The surface covered by this binder was a set of beta strands and adjoining loops, where hydrophobic side chains lay among polar and charged ones. It belonged to a sensory transduction regulator from Oceanirhabdus, possibly a single domain of that protein, and the binder was a nanobody. All structures and outcomes described here were predicted by computer and were not tested experimentally.

Target: MLENTRKFHAYVVENNIPMNISESLKGYKVFKVPEIQEFNCGARANILVMITDDDLQVEIYLLNLLTVGEGKDKTAIYDYINRLNTQYPLSTFFENEGKINIRCTIPFNNNFDSKIIIDMINYLRQTVDEEYGRLRHLC

Starting nanobody: QVQLVESGGGLVQPGGRLRLSCAASGFYDTILMEQWYRQSPGTERELVAAILVPRGKPDYGDSVKGRFTISRDNAKTTVYLEMNSLKPEDTATYYCSAMSIDGDYWGRGTQVTVSS

Structure prediction before any mutation:
């Protein structure tokens, strides 16, 4: 398989998109934007794209949007995140190890298109731009 | 300065146990993925175990699944590889690796020898 990894690699090279591919992951390949990305709202995040070797799905991560401060009300944060996830059906906000992140998973069949990955990165950026201020206040 | 330092290797009998440690220091950015590889002389480097931190669920090579466990400490400064039911074919140099946003890093390796 690995056809979708090869397609996406060629696409990012052809379009001068600065992503590095990781070596040596079993079952998937990871593309990483080397520089932290800044959003219109002032949020900063690392961007990862994971493509499975079986060509069945892609996972897109915008990582480390916020750090949950010491002593913050995690119940309020989780309640708000749950509401966001009901409101934005194409994405998942989540907390892991004190960091707030957003993810999108795209199943593929025979229809892989590298531009869809870029479009979904932009969708996630827009979602963050809309919700960052309230989420930052809670963290 | 970024450093990964493995420890815990040694000589062990078949069926034995070892725990490898990888101490990470000098990282300014969040570590995104942590991995264990191994290599025997005359072979290619083989992925043993990995954690992609945002997924959290570990992945394992087929030859070690069910026998080895990768984990991280609460301070996220140390990665472990618990190795159980060791076999002679597990004899190798074991390497720790970390991906951060600014680069991929490797330790120097620790030797594991499984022999009667």
């Amino acid at each position: 398989m690995l056809e979708n990894t090869r397609k996406f690699h060629a696409y990012v090279v052809e379009n001068n998109i600065p992503m590095n591919i990781s070596e040596s992951l079993k079952g998937y390949k990871v593309f990483k934007v080397p520089e932290i990305q800044e959003f219109n709202c002032g949020a900063r995040a690392n961007i990862l794209v994971m493509i499975t070797d079986d060509d069945l799905q892609v996972e897109i991560y915008l990582l480390n949007l916020l750090t949950v401060g010491e002593g913050k009300d995690k119940t309020a944060i989780y309640d708000y995140i749950n509401r966001l996830n009901t409101q934005y059906p194409l994405s998942t906000f989540f907390e892991n190890e004190g960091k707030i992140n957003i993810r999108c998973t795209i199943p593929f069949n025979n229809n892989f298109d590298s531009k869809i990955i870029i479009d979904m990165i932009n969708y996630l950026r827009q979602t963050v731009d809309e919700e960052y201020g309230r989420l930052r206040h809670l963290c | 300065q970024v450093q990964l330092v493995e420890s815990g290797g040694g000589l062990v009998q078949p069926g034995g146990r070892l725990r490898l440690s990888c101490a990470a220091s000098g990282f300014y950015d969040t570590i995104l993925m942590e991995q264990w590889y191994r290599q025997s002389p005359g072979t290619e480097r083989e992925l043993v175990a990995a954690i992609l931190v945002p997924r959290g669920k570990p992945d394992y090579g087929d030859s070690v699944k069910g026998r080895f466990t990768i984990s991280r400490d609460n301070a996220k400064t140390t990665v472990y590889l618990e190795m159980n039911s060791l076999k002679p074919e597990d004899t190798a140099t074991y390497y720790c690796s970390a991906m951060s946003i600014d680069g991929d890093y490797w330790g120097r390796g620790t030797q594991v020898t499984v022999s009667s």

Residues were numbered sequentially along each chain rather than by an antibody scheme. Each candidate was made from the baseline, the best design up to that point, and compared with it.

## Candidate 1: I101F

The binder's Ile101, in CDR3, rested against target Lys32, Pro34 and Asn46. Put simply, I101F was predicted to make the binder hold the target more tightly. The phenylalanine kept Lys32 and Asn46, left Pro34, and reached target Ile47, Leu48 and Leu63. Its larger ring probably covered hydrophobic surface that isoleucine could not reach. This candidate became the baseline.

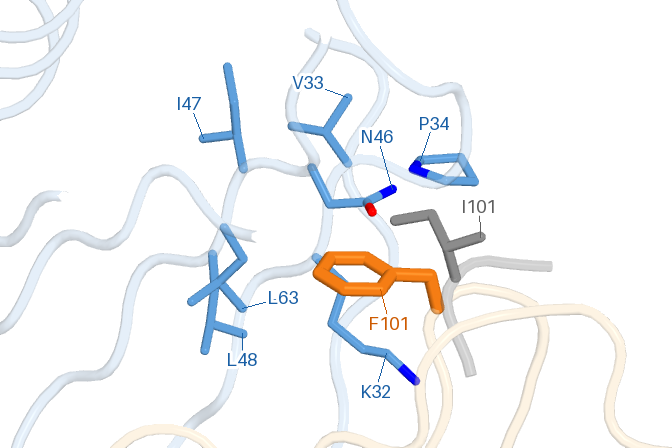
I101F with target Lys32, Asn46, Leu48 and Leu63, showing the old side chain in gray, the new one in orange and target residues in blue. Dashes in these pictures mark polar contacts in a single prediction; the description keeps to bonds found in a majority of the models.

## Candidate 2: L32I/M33A

In CDR1, binder Leu32 touched target Lys32 and Leu48, and binder Met33 touched target Ser24. The L32I/M33A form had a tighter predicted grip. Ile32 kept the same partners, Ala33 met target Leu25, and binder Gln35 and Tyr37 gained hydrogen bonds to the backbone of target Ser24. Removing the bulky methionine may have let that target loop settle closer, although neither mutation was tried alone. Both were carried forward in the new baseline.

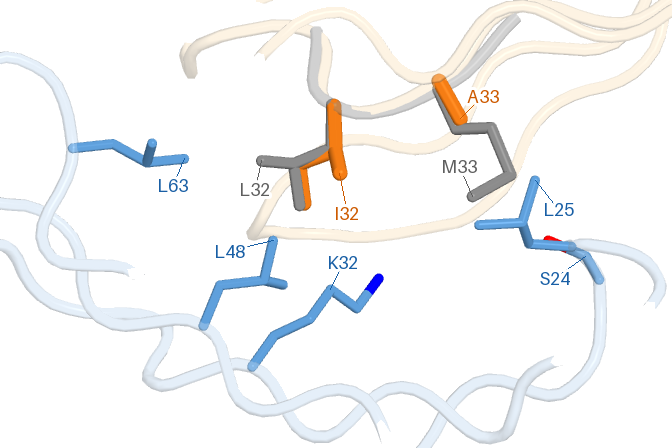
L32I/M33A with target Ser24, Leu25, Lys32 and Leu48.

## Candidate 3: S100E

The binder's Ser100, in CDR3, hydrogen-bonded through its backbone to target Lys32. S100E left predicted binding about as it was. Glutamate kept the bond but formed no salt bridge, suggesting that this position contributed mainly through its backbone. The baseline was retained.

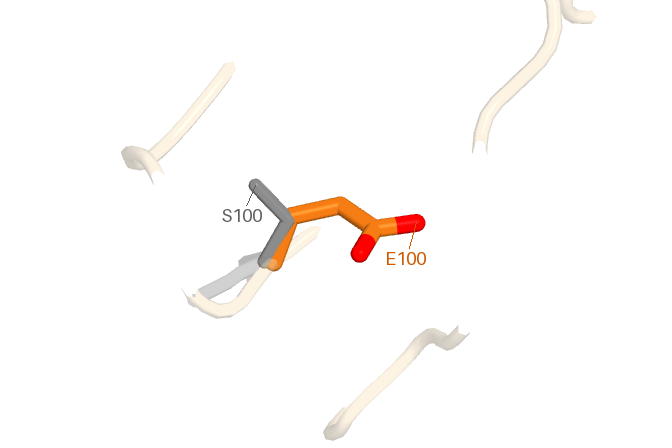
S100E, with no target residue near enough to be drawn.

## Candidate 4: F101D/D104Y

Binder Phe101 lay against target Lys32, Asn46, Leu48 and Leu63. Further along CDR3, Asp104 hydrogen-bonded to target Ser22 and Ser24 and formed a salt bridge with Lys32. The binder carrying F101D/D104Y fell far short of the baseline in predicted binding and was set aside.

The binder shifted on the target. Asp101 made hydrogen bonds to Lys32 and Asn46 but lost the leucines, while Tyr104 merely rested on Ser22. Hydrophobic packing and a charged anchor had disappeared together, so either could have been responsible.

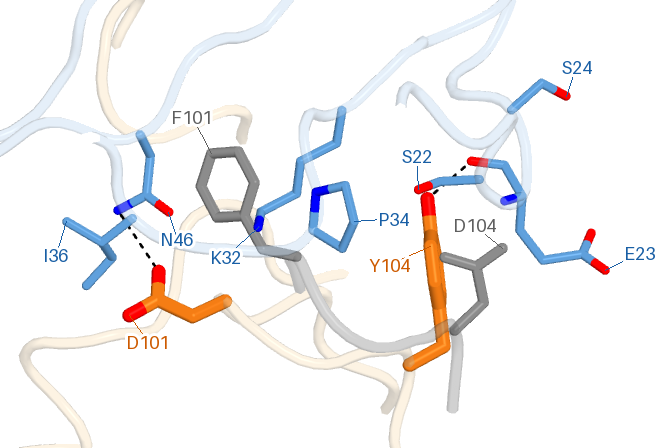
F101D/D104Y with target Ser22, Ser24, Lys32 and Asn46.

## Candidate 5: F101N/D104I

This pair also replaced the binder's ring beside target Leu48 and Leu63 and its carboxylate beside target Lys32. Compared with the baseline, F101N/D104I was predicted to reduce affinity sharply, and it was dropped. The binder again moved. Asn101 hydrogen-bonded to target Lys32 and the Pro34 backbone, and Ile104 touched target Glu23. A polar group at the hydrophobic site and a hydrocarbon at the polar site probably suited neither.

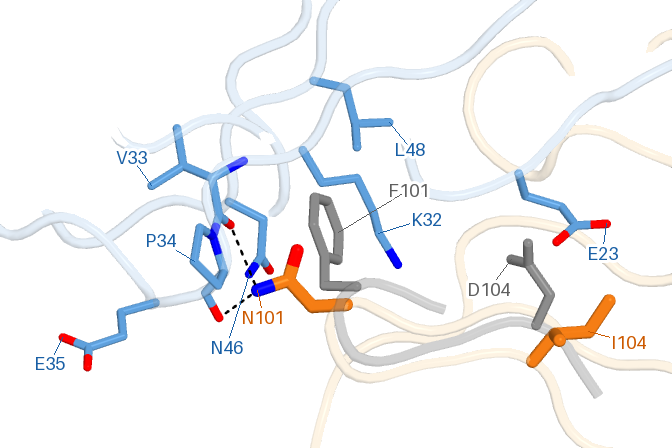
F101N/D104I with target Glu23, Lys32, Pro34 and Leu48.

## Candidate 6: T30S/M99S

Binder Thr30, in CDR1, hydrogen-bonded to target Asn64, while Met99, in CDR3, lay across target Ser24, Leu25, Val30 and Lys32. What T30S/M99S did was reduce predicted binding, so the baseline stayed. Ser30 had no lasting contact, and Ser99 offered only a hydrogen bond to Lys32. Serine was probably too short to cover the surface methionine had covered, though the two mutations were not separated.

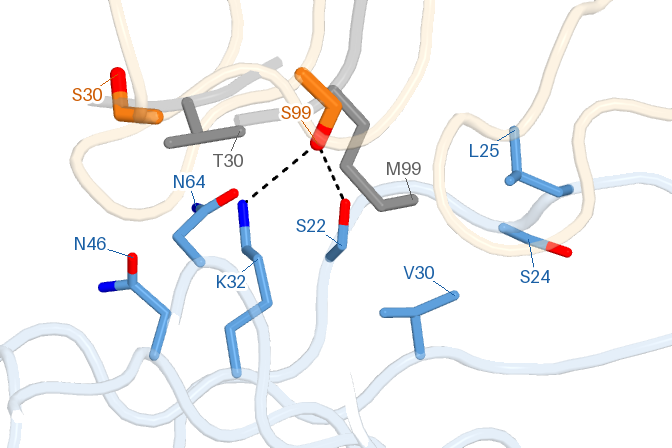
T30S/M99S with target Leu25, Val30, Lys32 and Asn64.

## Candidate 7: D104A

Here the binder's Asp104, partner of target Ser22, Ser24 and Lys32, was changed alone. In short, D104A made the modelled binder stick far less tightly, and it was not kept. Alanine only grazed target Glu23, and binder Gln35 lost its bond to the Ser24 backbone. With Phe101 still present, the result isolated the importance of Asp104. Its carboxylate probably tied the target's serines and lysine into a single network.

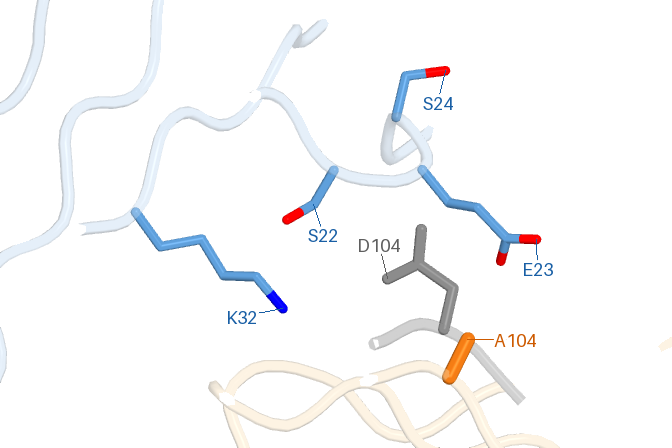
D104A with target Ser22, Glu23, Ser24 and Lys32.

## Candidate 8: F101N/D104S

These mutations replaced binder Phe101, which reached the target's leucines, and Asp104, which bound its serines and Lys32. The F101N/D104S form was predicted to grip much more weakly and was discarded. The binder changed position, with Asn101 bonding to target Lys32 and Asn46 and Ser104 just brushing Glu23. Serine, though polar, recovered none of aspartate's bonds, perhaps because it was shorter and uncharged.

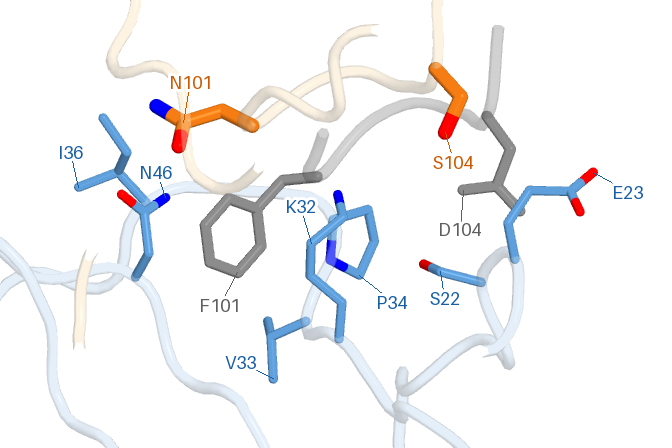
F101N/D104S with target Ser22, Glu23, Lys32 and Asn46.

## Candidate 9: V53T

The binder's Val53, in CDR2, made a backbone hydrogen bond to target Asn96. V53T left computed binding essentially unchanged. Threonine has nearly the shape of valine and kept that bond, while its hydroxyl found no target partner. The baseline kept valine.

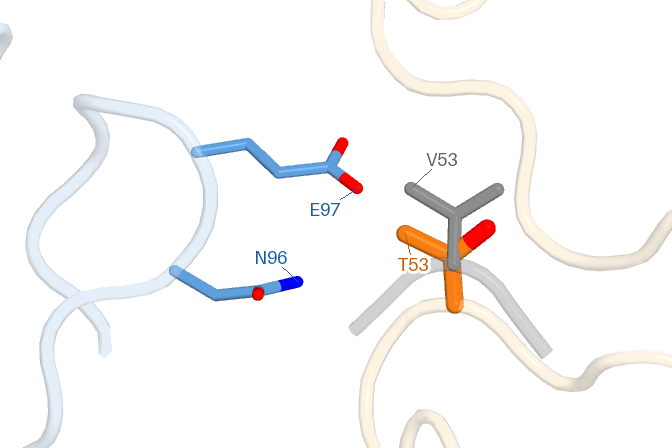
V53T with target Asn96 and Glu97.

## Candidate 10: R55Y

Binder Arg55, in CDR2, hydrogen-bonded to target Tyr28 and formed a salt bridge with Glu59. Carrying R55Y, the binder underperformed the baseline in predicted binding and was not adopted. Tyrosine gave up both interactions and leaned on target Tyr61. The rigid ring may have fitted too poorly to compensate for the polar bonds it displaced.

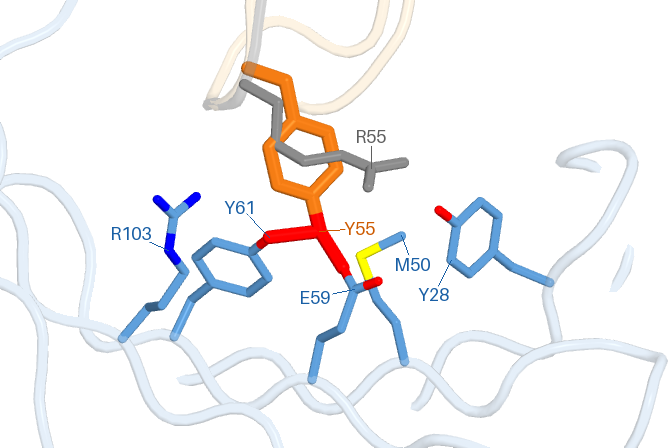
R55Y with target Tyr28, Glu59 and Tyr61.

## Candidate 11: I32L/G103R

Binder Ile32 touched target Lys32 and Leu48, while Gly103, in CDR3, only skimmed that lysine. Relative to the baseline, I32L/G103R lowered predicted affinity and was dropped. Both positions kept their partners, but binder Phe101 lost contact with target Leu48. The altered branching at 32 may have disturbed nearby packing, or arginine may have been unfavorable near a lysine. The contacts did not settle which.

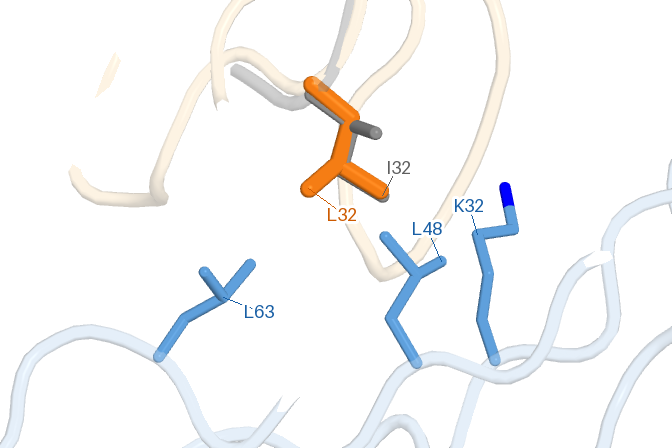
I32L with target Lys32, Leu48 and Leu63.

## Candidate 12: D29P/F101L

The binder's Asp29, in CDR1, had no stable partner, whereas Phe101 spanned target Lys32, Asn46, Leu48 and Leu63. The predicted effect of D29P/F101L was to weaken binding, and the baseline stood. Pro29 also lacked a stable partner, and Leu101 retained only Asn46. Like the original isoleucine, leucine seemed to lack the ring's reach, although proline could also have constrained CDR1.

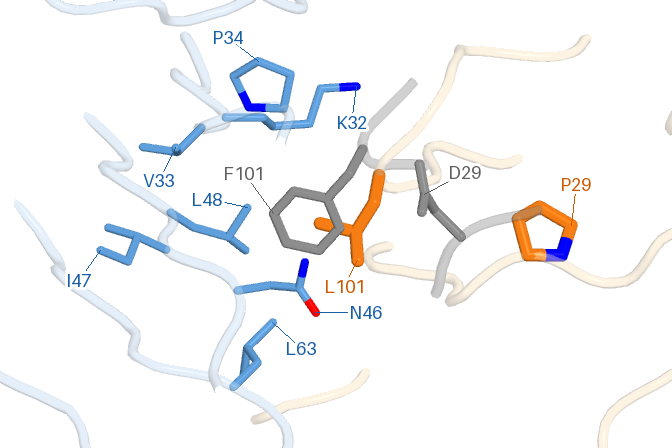
D29P/F101L with target Lys32, Asn46, Leu48 and Leu63.

## Candidate 13: G56T/M99K

Binder Gly56, in CDR2, made no consistent contact, and Met99 covered target Ser24, Leu25, Val30 and Lys32. Put plainly, G56T/M99K was predicted to loosen the binder's hold greatly, and it was set aside.

Thr56 grazed target Asn96. Lys99 kept Leu25 and formed a salt bridge with target Glu23, but left Val30 and Lys32. Binder Gln35, Tyr37 and Asp104 all lost their hydrogen bonds to target Ser24. The new salt bridge probably came at the expense of that network, though a cost from replacing glycine could not be excluded.

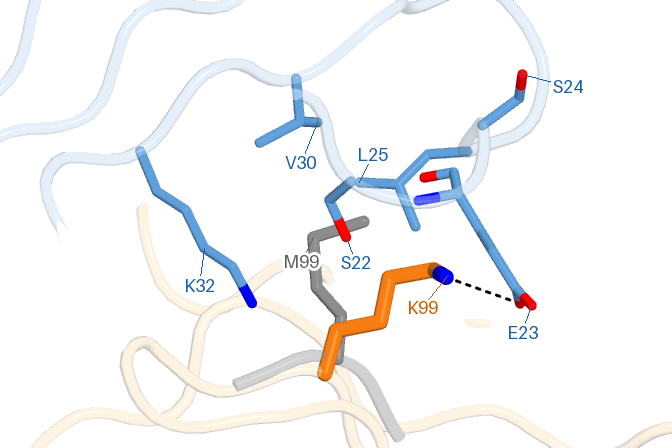
M99K with target Glu23, Ser24, Leu25, Val30 and Lys32.

## Candidate 14: T30N

The binder's Thr30 hydrogen-bonded to target Asn64. The T30N form gripped about as tightly as the baseline in the prediction and did not replace it. Asparagine lost the bond and only lightly touched target Asn46. That bond therefore seemed dispensable, which made M99S the likelier cause of the decline with T30S/M99S.

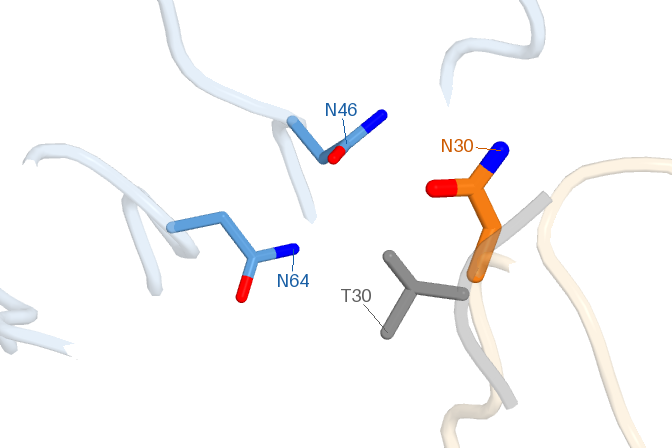
T30N with target Asn46 and Asn64.

## Candidate 15: D29E/R55L

Binder Asp29 had no settled contact, while Arg55 bound target Tyr28 and Glu59. D29E/R55L in the binder left predicted binding roughly level, so the baseline remained. Glu29 brushed target Asn46, and Leu55 nestled against target Tyr61 and Phe94. The salt bridge was thus not essential in this pairing. Packing against both aromatic residues may have compensated for it, whereas Tyr55 had reached only Tyr61.

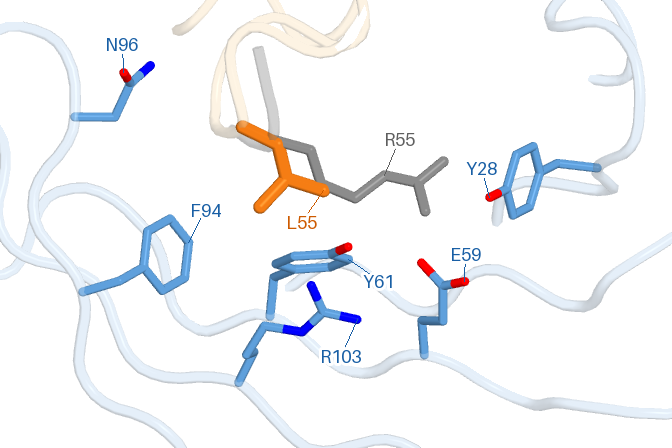
R55L with target Tyr28, Glu59, Tyr61 and Phe94.

## Candidate 16: R55K

This mutation changed only binder Arg55, the partner of target Tyr28 and Glu59. The binder carrying R55K about matched the baseline in predicted binding. Lysine preserved both the hydrogen bond and the salt bridge, so either long, positive side chain appeared to serve. Arginine stayed in the baseline.

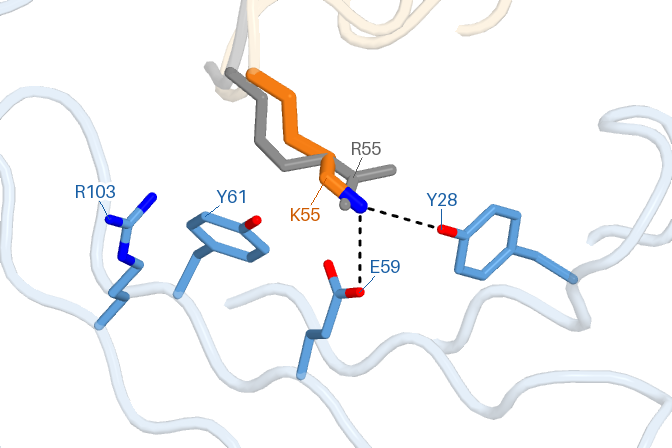
R55K with target Tyr28 and Glu59.

## Candidate 17: L52W/G103D

Binder Leu52, in CDR2, sat against target Met50, and Gly103 lay just within reach of target Lys32. Compared with the baseline, L52W/G103D was expected to reduce affinity, and it was not kept.

Trp52 added contacts with target Val30, Leu48 and Tyr61, including a hydrogen bond to the last, while Asp103 formed no salt bridge. Binder Gln35 and Tyr37, however, lost their bonds to the target's Ser24 backbone. The bulky ring may have wedged the surfaces apart. Alternatively, glycine's flexibility may have mattered, since both pairs that changed position 103 fared worse.

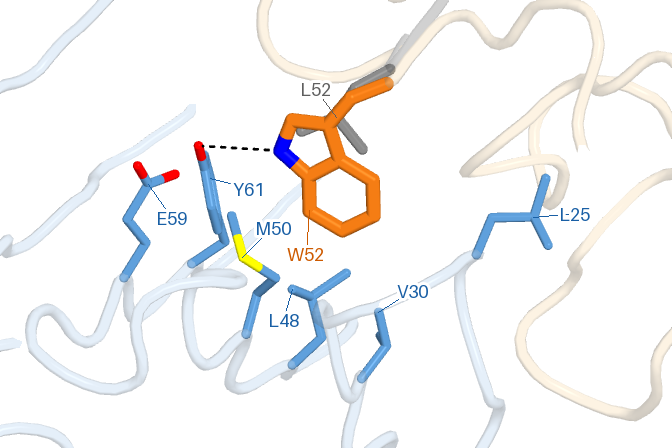
L52W with target Val30, Leu48, Met50 and Tyr61.

## Candidate 18: P54V/F101Y

Binder Pro54, in CDR2, touched target Tyr61 and Leu63 and made a backbone hydrogen bond to Asn96. Phe101 lay against target Lys32, Asn46, Leu48 and Leu63. What P54V/F101Y did, in the prediction, was weaken binding, and the baseline held.

Val54 kept its packing but lost the bond to Asn96. Tyr101 hydrogen-bonded to the backbone of target Val33 and Ile47 but left Leu63. The hydroxyl may have drawn the ring out of place, or CDR2 may have needed proline's rigidity.

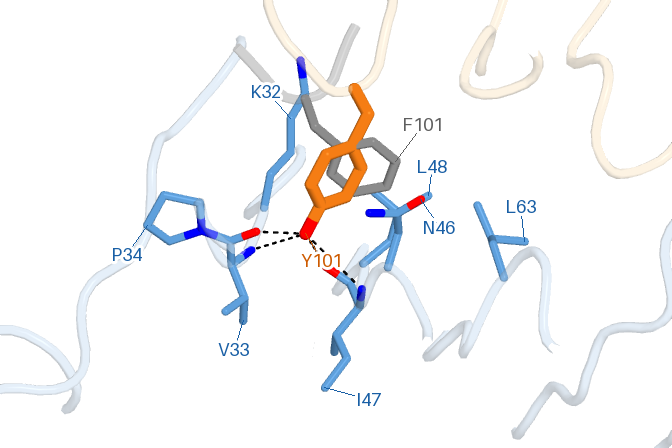
F101Y with target Lys32, Val33, Ile47, Leu48 and Leu63.

## What the predictions favored

The best design overall was candidate 2, carrying L32I/M33A/I101F. It was predicted to bind far better than the starting nanobody, with moderate confidence in the modelled interface.

Final nanobody: QVQLVESGGGLVQPGGRLRLSCAASGFYDTIIAEQWYRQSPGTERELVAAILVPRGKPDYGDSVKGRFTISRDNAKTTVYLEMNSLKPEDTATYYCSAMSFDGDYWGRGTQVTVSS

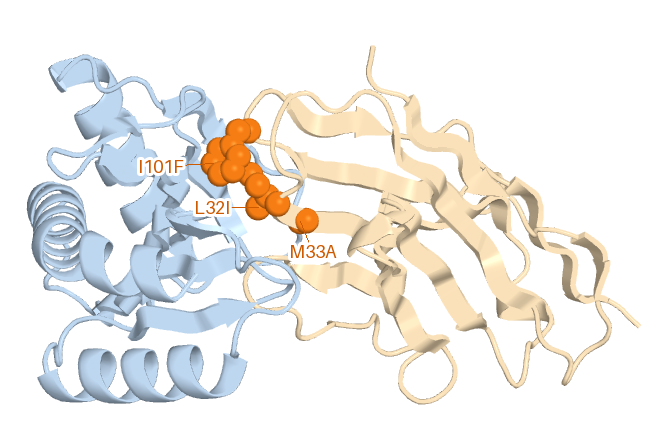
The final complex, with the target in pale blue, the binder in pale orange and the side chains changed by L32I/M33A/I101F as orange spheres.

The predictions favored a binder that combined hydrophobic packing with a polar anchor around target Lys32. The clearest preferences lay in the binder's CDR3: phenylalanine at 101 to reach target Leu48 and Leu63, and aspartate at 104 to engage target Ser22, Ser24 and Lys32. Paired mutations gave less direct support for methionine at 99, over target Leu25 and Val30, and for isoleucine at 32 with a small alanine at 33. That last combination came with hydrogen bonds from binder Gln35 and Tyr37 to the target's Ser24 backbone.

Binder positions 30, 53 and 100 tolerated the replacements tried singly. Position 55 accepted a long positive side chain facing target Glu59, or leucine when accompanied by D29E, but tyrosine was disfavored. Leu52, Pro54, Gly56 and Gly103 were changed only in pairs, so keeping them was the cautious choice.

Above all, the predictions argued against removing the carboxylate at binder position 104. They also discouraged smaller or polar residues at 101, serine or lysine at 99, and new contacts gained at the cost of the network around target Ser24.